An arginine projects from a helix of the target, a UspA domain protein from Thermodesulfobacteriota, into a site rich in glutamates that extends onto a neighbouring β-strand. The binder is a nanobody. All structures and binding outcomes here are computer predictions, not measurements.

Target sequence: MDTINMKMLVAFDGSENSFKAINYVGGVARNCAGCEIVLLYVERLPDKDLFSDDKSWKDQCEKNEHDITIKLTEARKKLVSMGVSEEEVEVEYFASCKSPFHETDVCSTGRSIGMDILRLREEGGYGTIVIGRRGVSKAEEFLFGSVSTKVVQSAVDCTVWVVS

Starting nanobody: QVQLVESGGGLVQAGGSLRLSCAASRYRFVAPGVAWFRRAPGKEREFVAAINLIEGTLYYADSVKGRFTISRDHAKNTVSLQMNSLRPEDTAVYYCAITWDFTGDFGPERFTYWGQGTRVTVSA

The two are predicted to dock like this:
Amino acid sequence: MDTINMKMLVAFDGSENSFKAINYVGGVARNCAGCEIVLLYVERLPDKDLFSDDKSWKDQCEKNEHDITIKLTEARKKLVSMGVSEEEVEVEYFASCKSPFHETDVCSTGRSIGMDILRLREEGGYGTIVIGRRGVSKAEEFLFGSVSTKVVQSAVDCTVWVVS
Amino acid sequence: QVQLVESGGGLVQAGGSLRLSCAASRYRFVAPGVAWFRRAPGKEREFVAAINLIEGTLYYADSVKGRFTISRDHAKNTVSLQMNSLRPEDTAVYYCAITWDFTGDFGPERFTYWGQGTRVTVSA
């Protein structure tokens, strides 16, 4: 008899809404033995056309990576401080396929963060996706719909938590 | 789902050099702390070197100071261990490991993900 899939994929972009999602997950998961949590960042690169040369663009990419690494570390520490076991929290950085620092085929094309999340959920066998309602920039939400809307509409065989 | 892969191990004569490399096999690894450990036959894993990727601080075990250099190649997303002036007592399986709780305590239990290791043999 199979147990309920307690593996959670938590989309995180460092925004206030992402940290609200962290607080909610910590509150639930601290009393859940065997709840595995993966904090997922899906990389979005700055538009290369807005930079005068490759070096300045690469410098900004590196700075963005550094900044989000700090926020991911903070988010992980927050979950642990709330009582989630260190062994049950993983961090995953899903790089852009156009990254100047990425050398694998497993990467984000940059077309849809929501579809990247759904792909990673399926590949990793997660039972739950957790997203902040407004975790992606307002410009992307306006042009392509919100990440939360895309995930809710297209998710199959999993539970979706939308934290506002 | 970070999977770490070490490479660069082999057989080398005493006084020689090797360069080990650690990379993620599928995804870019991003963590504040990366370390090399080694395990000699019949012994426990011991700390070799570490790098704090946020602050850039480097740490070395006393037994390897001045001979080993840890470094990061940001463009290749690798952490390397340059091992010079190798001695027979450096013979071990070398592991890279990462942690998100980098406090300067280099006990193996502080590290979350480990590679499978690469063997280094230093002949007399």

Numbering runs sequentially along each chain rather than by an antibody scheme. Every mutation is in the binder, and each mutant is made from and compared with the reference, the best design up to that point.

T112W enlarges a CDR3 threonine that only grazes the helix arginine, target R76. In predicted binding, the mutant underperforms the reference. It has no reliable pose, so the cause is uncertain, but an indole may be too bulky for this edge of the interface.

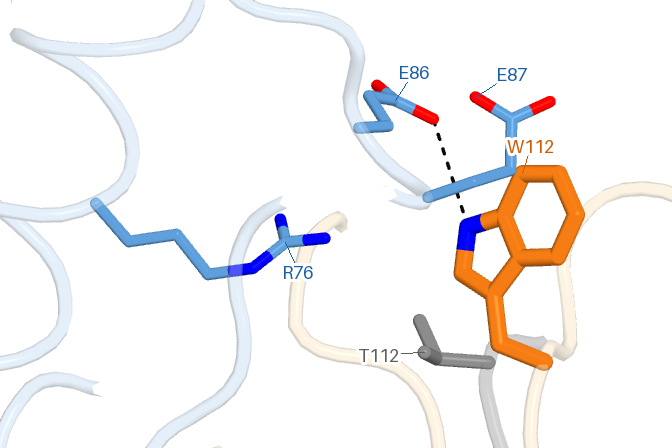
T112W near target R76, E86 and E87, with the old side chain gray, the new one orange and target residues blue. In every panel, a dashed line is a polar contact in that particular model; a bond that most other predictions lack is treated as absent in the text.

I54S replaces a CDR2 isoleucine that rests against H66, T69 and I70 of the target helix. Set against the reference, its predicted binding is inferior. No dependable pose emerges. The small, polar serine probably cannot cover the helix surface as isoleucine does.

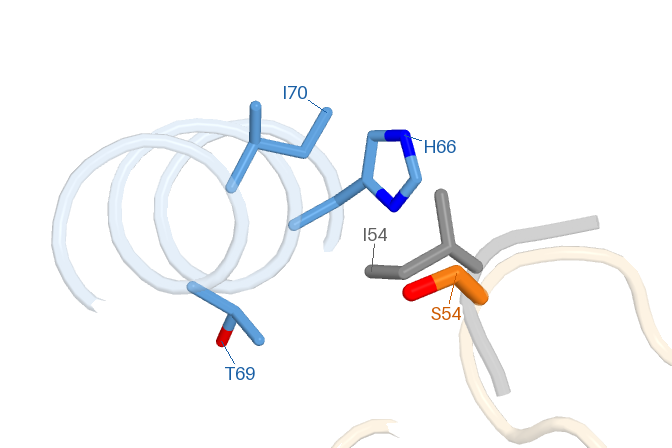
I54S beside target H66, T69 and I70.

W100E puts an acid in place of the CDR3 tryptophan that lies against target R76 and V91. With this mutation, the binder is predicted to grip the target far worse, and its placement becomes uncertain. Glutamate could in principle pair with the arginine, but it likely gives up a broad packing surface while adding negative charge near target E86 and E90.

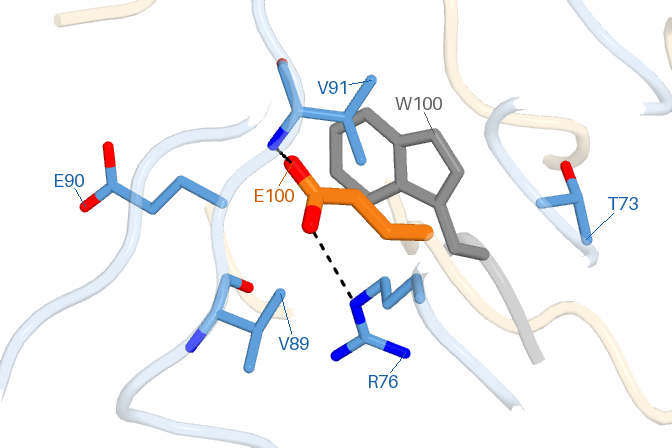
W100E with target T73, R76, E90 and V91.

T112Q lengthens the threonine that brushes target R76 while keeping it polar. Under T112Q, modelled binding is essentially unaffected, and the reference stands. The glutamine only skims target R76 and E86, and binder Y27 loses its contact with target V106. A flexible polar side chain appears to be tolerated here without adding much.

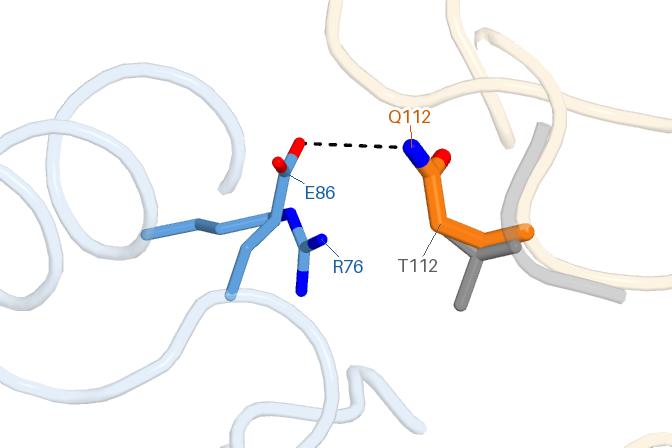
T112Q beside target R76 and E86.

D101G removes a CDR3 aspartate that sits near another negative charge, target E86. The mutant is predicted to underperform the reference, and it cannot be placed with confidence. Relief of repulsion would suggest the opposite result, so the contacts do not explain it. Glycine may loosen the loop next to binder W100.

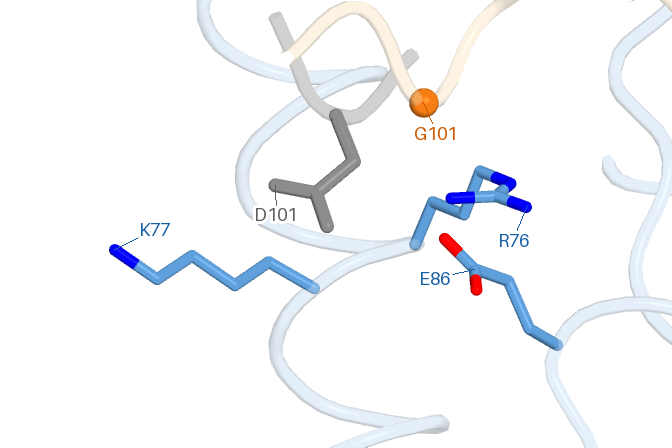
D101G near target R76, K77 and E86.

W100I exchanges the tryptophan on target R76 and V91 for a branched aliphatic residue. Compared with the reference, its computed binding is far inferior, with no settled pose. Hydrophobicity alone seems insufficient, perhaps because a flat ring lies against arginine better than a branched chain does.

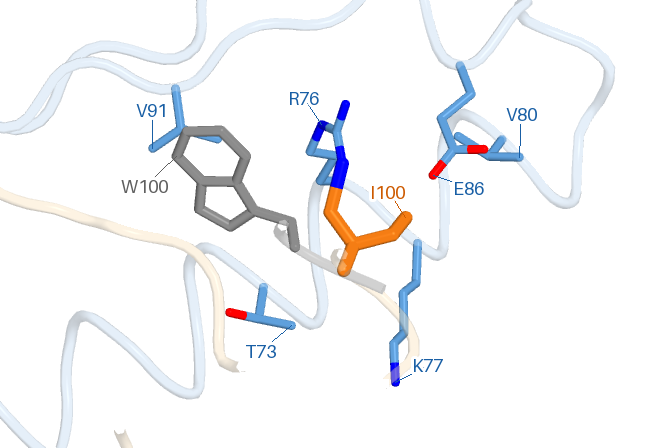
W100I among target T73, R76, V80 and V91.

Y27P replaces a CDR1 tyrosine that contacts target E92, F94 and V106. With Y27P, the binder is predicted to grip the target better, and this mutant becomes the reference. The proline makes no lasting contact, but the pose shifts. Binder R26 and R28 both gain salt bridges to target E92, and R28 also packs against that glutamate, while giving up target E65 and a hydrogen bond to the backbone of target F101. Removing the ring or restricting the backbone probably lets CDR1 direct both arginines toward the strand.

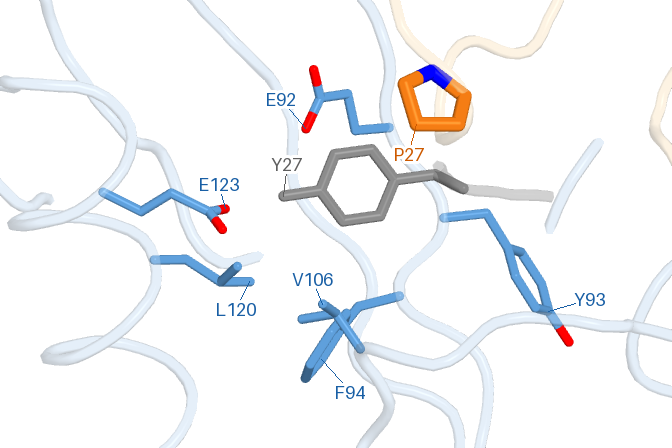
Y27P with target E92, Y93, F94 and V106.

R26Y substitutes tyrosine for one of the arginines now paired with target E92. Under this mutation, predicted binding is far worse, and no trustworthy pose is found. Tyrosine can donate a hydrogen bond but has no positive charge, so loss of the salt bridge is the likely cause.

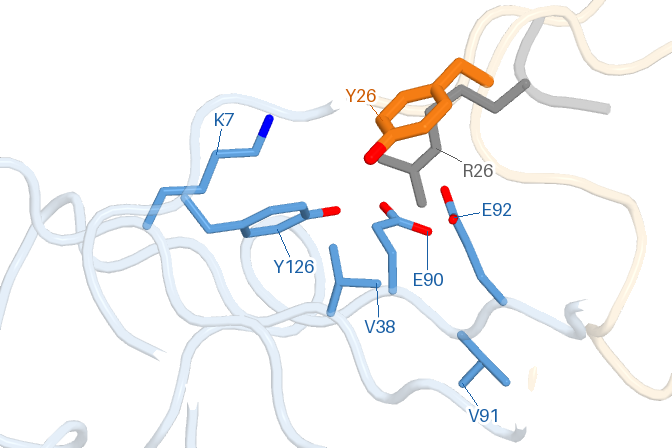
R26Y laid onto the earlier design's pose, near target K7, E90, E92 and Y126.

R28L alters the other arginine, which lies along target E92, Y93 and F94, forms salt bridges with E92 and E123, and shares a backbone hydrogen bond with Y93. In predicted binding, the mutant falls far below the reference. Its position on the target is unresolved. Leucine could supply some nonpolar packing but cannot pair with either glutamate, which suggests that charge and reach matter here.

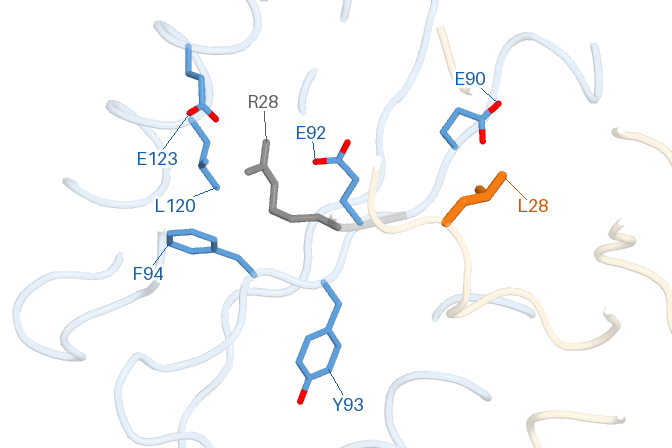
R28L laid onto the earlier design's pose, near target E92, Y93, F94 and E123.

W100F shrinks the CDR3 aromatic, which in the current pose touches target T73, R76 and V91. Set against the reference, its modelled binding is about the same, and the mutation is not adopted. Phenylalanine keeps only the R76 contact, while binder V30 gains packing against target V91 and E92. The smaller ring appears to preserve what glutamate and isoleucine do not.

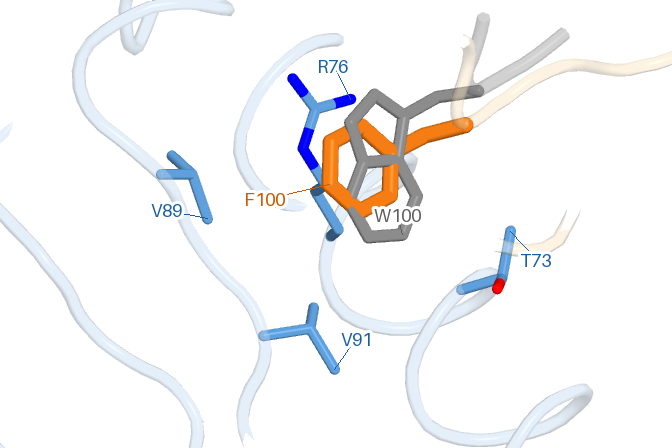
W100F with target T73, R76, V89 and V91.

F29I changes a CDR1 phenylalanine that makes only glancing contact with target V91 and E92. With F29I, the binder is expected to hold the target far less well, and it lacks a reliable pose. Such light contacts do not account for so large a loss. The side chain may instead support the loop between binder R28 and V30.

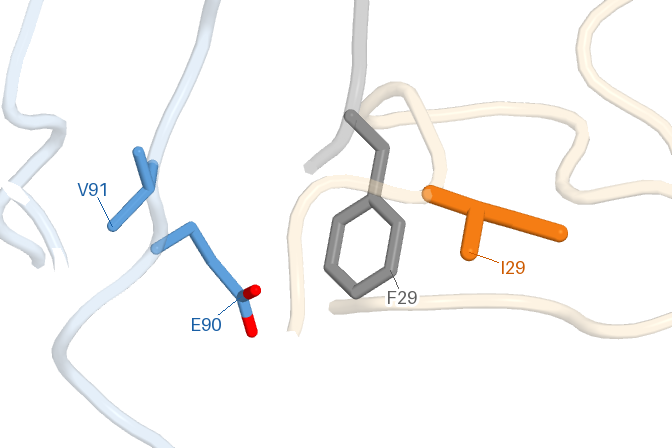
F29I laid onto the earlier design's pose, beside target E90 and V91.

F29L+L58T puts leucine at that same lightly touching position and changes a CDR2 leucine that has no stable contact with the target. Under the pair, predicted binding is better, and both mutations join Y27P in the reference. L29 skims target E90, V91 and E92, and T58 makes no persistent contact. Binder V30 gains packing against target V91, while W100 loses target T73. Leucine, which branches farther from the backbone than isoleucine, may fit the loop better, but neither mutation is tested alone and the credit cannot be assigned.

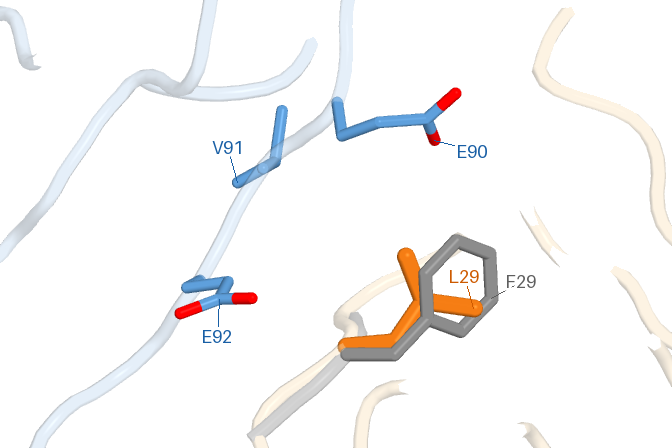
F29L beside target E90, V91 and E92.

W100F is now made in this background, where the tryptophan rests on target R76 and V91. The mutant is predicted to outperform the reference and replaces it. F100 again contacts only R76, but new hydrogen bonds join the backbone of binder Q1 to target E90 and binder T112 to target E86. The smaller ring may let these neighbouring parts settle closer. Because the same mutation is neutral before F29L+L58T, its value seems to depend on context.

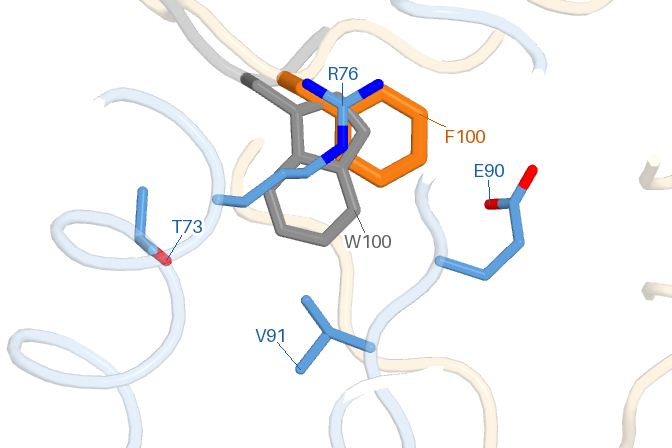
W100F with target T73, R76, E90 and V91.

F100V replaces the ring on target R76 with a small branched side chain. Compared with the reference, its computed binding is inferior. Valine touches target R76 and E86, and binder L29 and D101 gain contacts with target E90 and K77, respectively. However, binder Q1 loses its hydrogen bond, and I54 leaves target T69. The added contacts apparently do not make up for these losses and the missing ring.

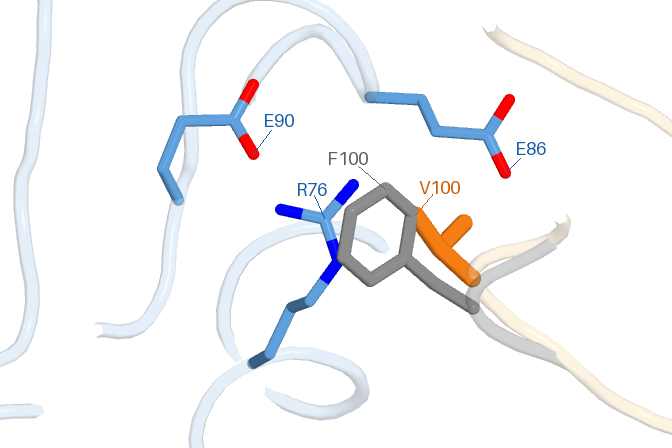
F100V near target R76, E86 and E90.

F100Q swaps the same ring on target R76 for a polar amide. With F100Q, the binder is predicted to grip far worse. Glutamine still lies against R76, but contacts around target E90 rearrange: binder R26 trades packing for a salt bridge, L29 gains packing, and Q1 and V2 lose their contacts. Binder D101 also comes near the like charge of target E86. Simply touching the arginine seems to matter less than offering it an aromatic face.

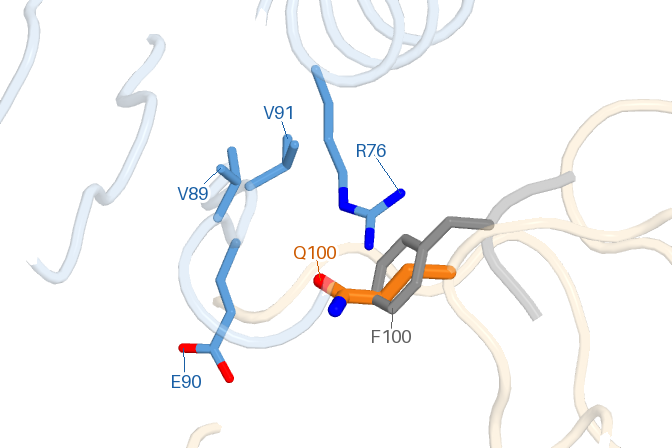
F100Q with target R76, V89, E90 and V91.

F100W+G107S restores tryptophan where phenylalanine meets target R76 and changes a CDR3 glycine with no regular target contact. Under these mutations, modelled binding is worse. W100 keeps the R76 contact and S107 adds none, while binder Q1 and T112 lose their hydrogen bonds to the target. This mirrors the gains seen with W100F and points toward the larger ring, although an effect of serine on the loop cannot be excluded.

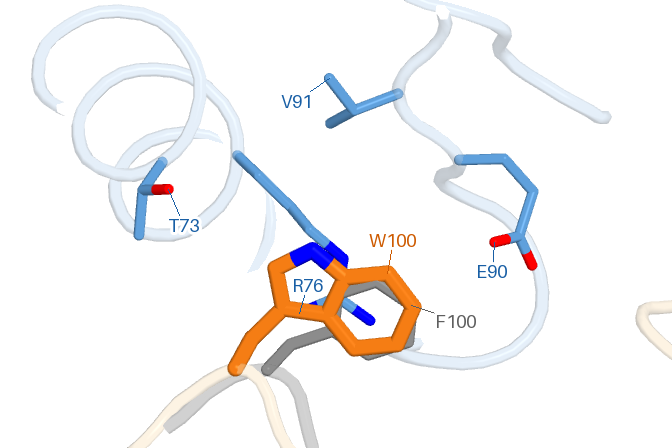
F100W with target T73, R76, E90 and V91.

R26Q+R28Q neutralizes both CDR1 arginines. R26 pairs with target E92 and rests on E90, near the like charge of K7. R28 bridges target E92 and E123, lies along the strand from E92 to F94 and bonds to the Y93 backbone. The mutant is predicted to underperform the reference by a wide margin, with no dependable pose. Glutamine retains hydrogen bonding and some length, so lost charge is the likely cause, though the pair does not separate the two positions.

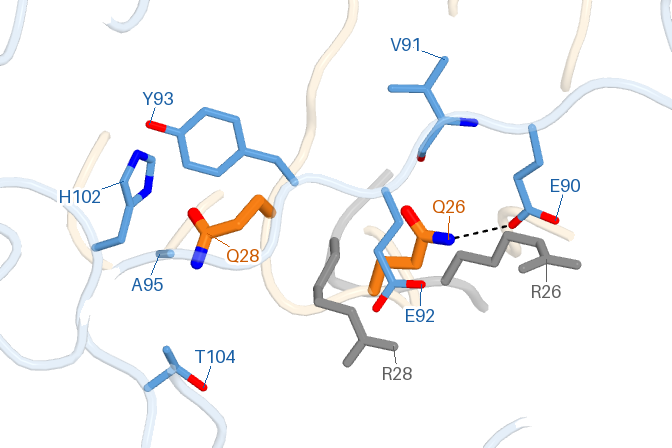
R26Q+R28Q near target E90, V91, E92 and Y93.

R28V shortens only the arginine that runs along the target strand and bridges E92 and E123. Set against the reference, its predicted binding is far inferior, and its placement is uncertain. As with leucine, a nonpolar side chain seems unable to stand in for those salt bridges, even with binder R26 intact.

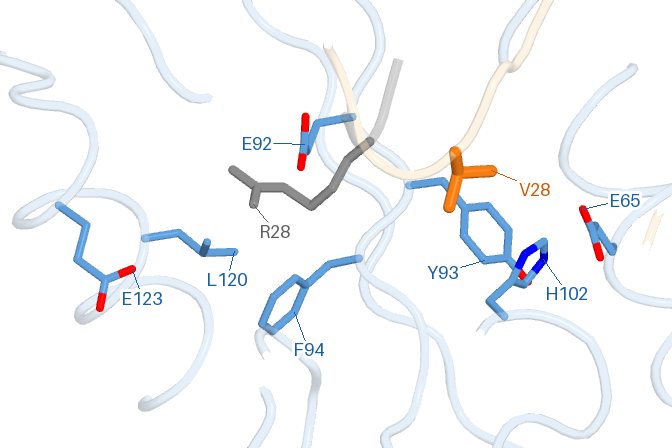
R28V among target E92, Y93, F94 and E123.

The best design overall is Y27P+F29L+L58T+W100F. Its predicted binding is far better than that of the starting nanobody, and its interface is modelled with confidence.

Final nanobody: QVQLVESGGGLVQAGGSLRLSCAASRPRLVAPGVAWFRRAPGKEREFVAAINLIEGTTYYADSVKGRFTISRDHAKNTVSLQMNSLRPEDTAVYYCAITFDFTGDFGPERFTYWGQGTRVTVSA

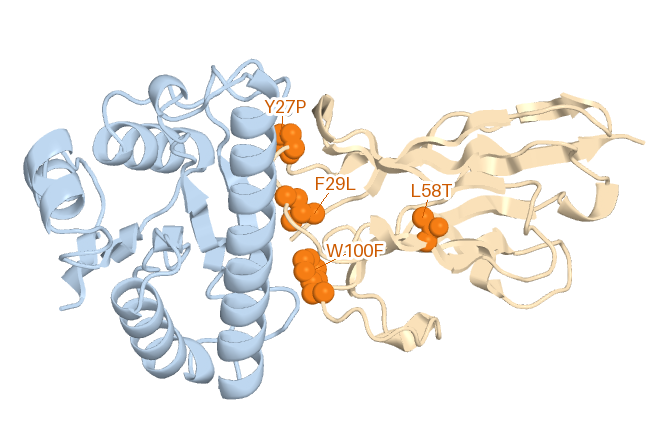
The final complex, with the target pale blue, the binder pale orange and side chains that differ from the start as orange spheres.

The predictions favor a binder that lays CDR1 along the target's acidic strand. Arginines at binder positions 26 and 28 pair with target E92, with R28 also reaching E123, while the backbones of R28 and V30 hydrogen-bond to those of target Y93 and V91. Proline is favored at position 27, probably for loop shape. Leucine is accommodated at 29, though it is tested only alongside T58.

On the target helix, the predictions favor an aromatic at binder position 100 against R76, with phenylalanine preferred in the final background, and isoleucine over serine at 54 against T69 and I70. Binder Q1, T112 and Y113 add hydrogen bonds around target E86, E87 and E90, and binder D101 pairs with target K77. The changes to avoid, by these predictions, are uncharged residues at 26 or 28, non-aromatic residues at 100, isoleucine at 29, glycine at 101 and tryptophan at 112.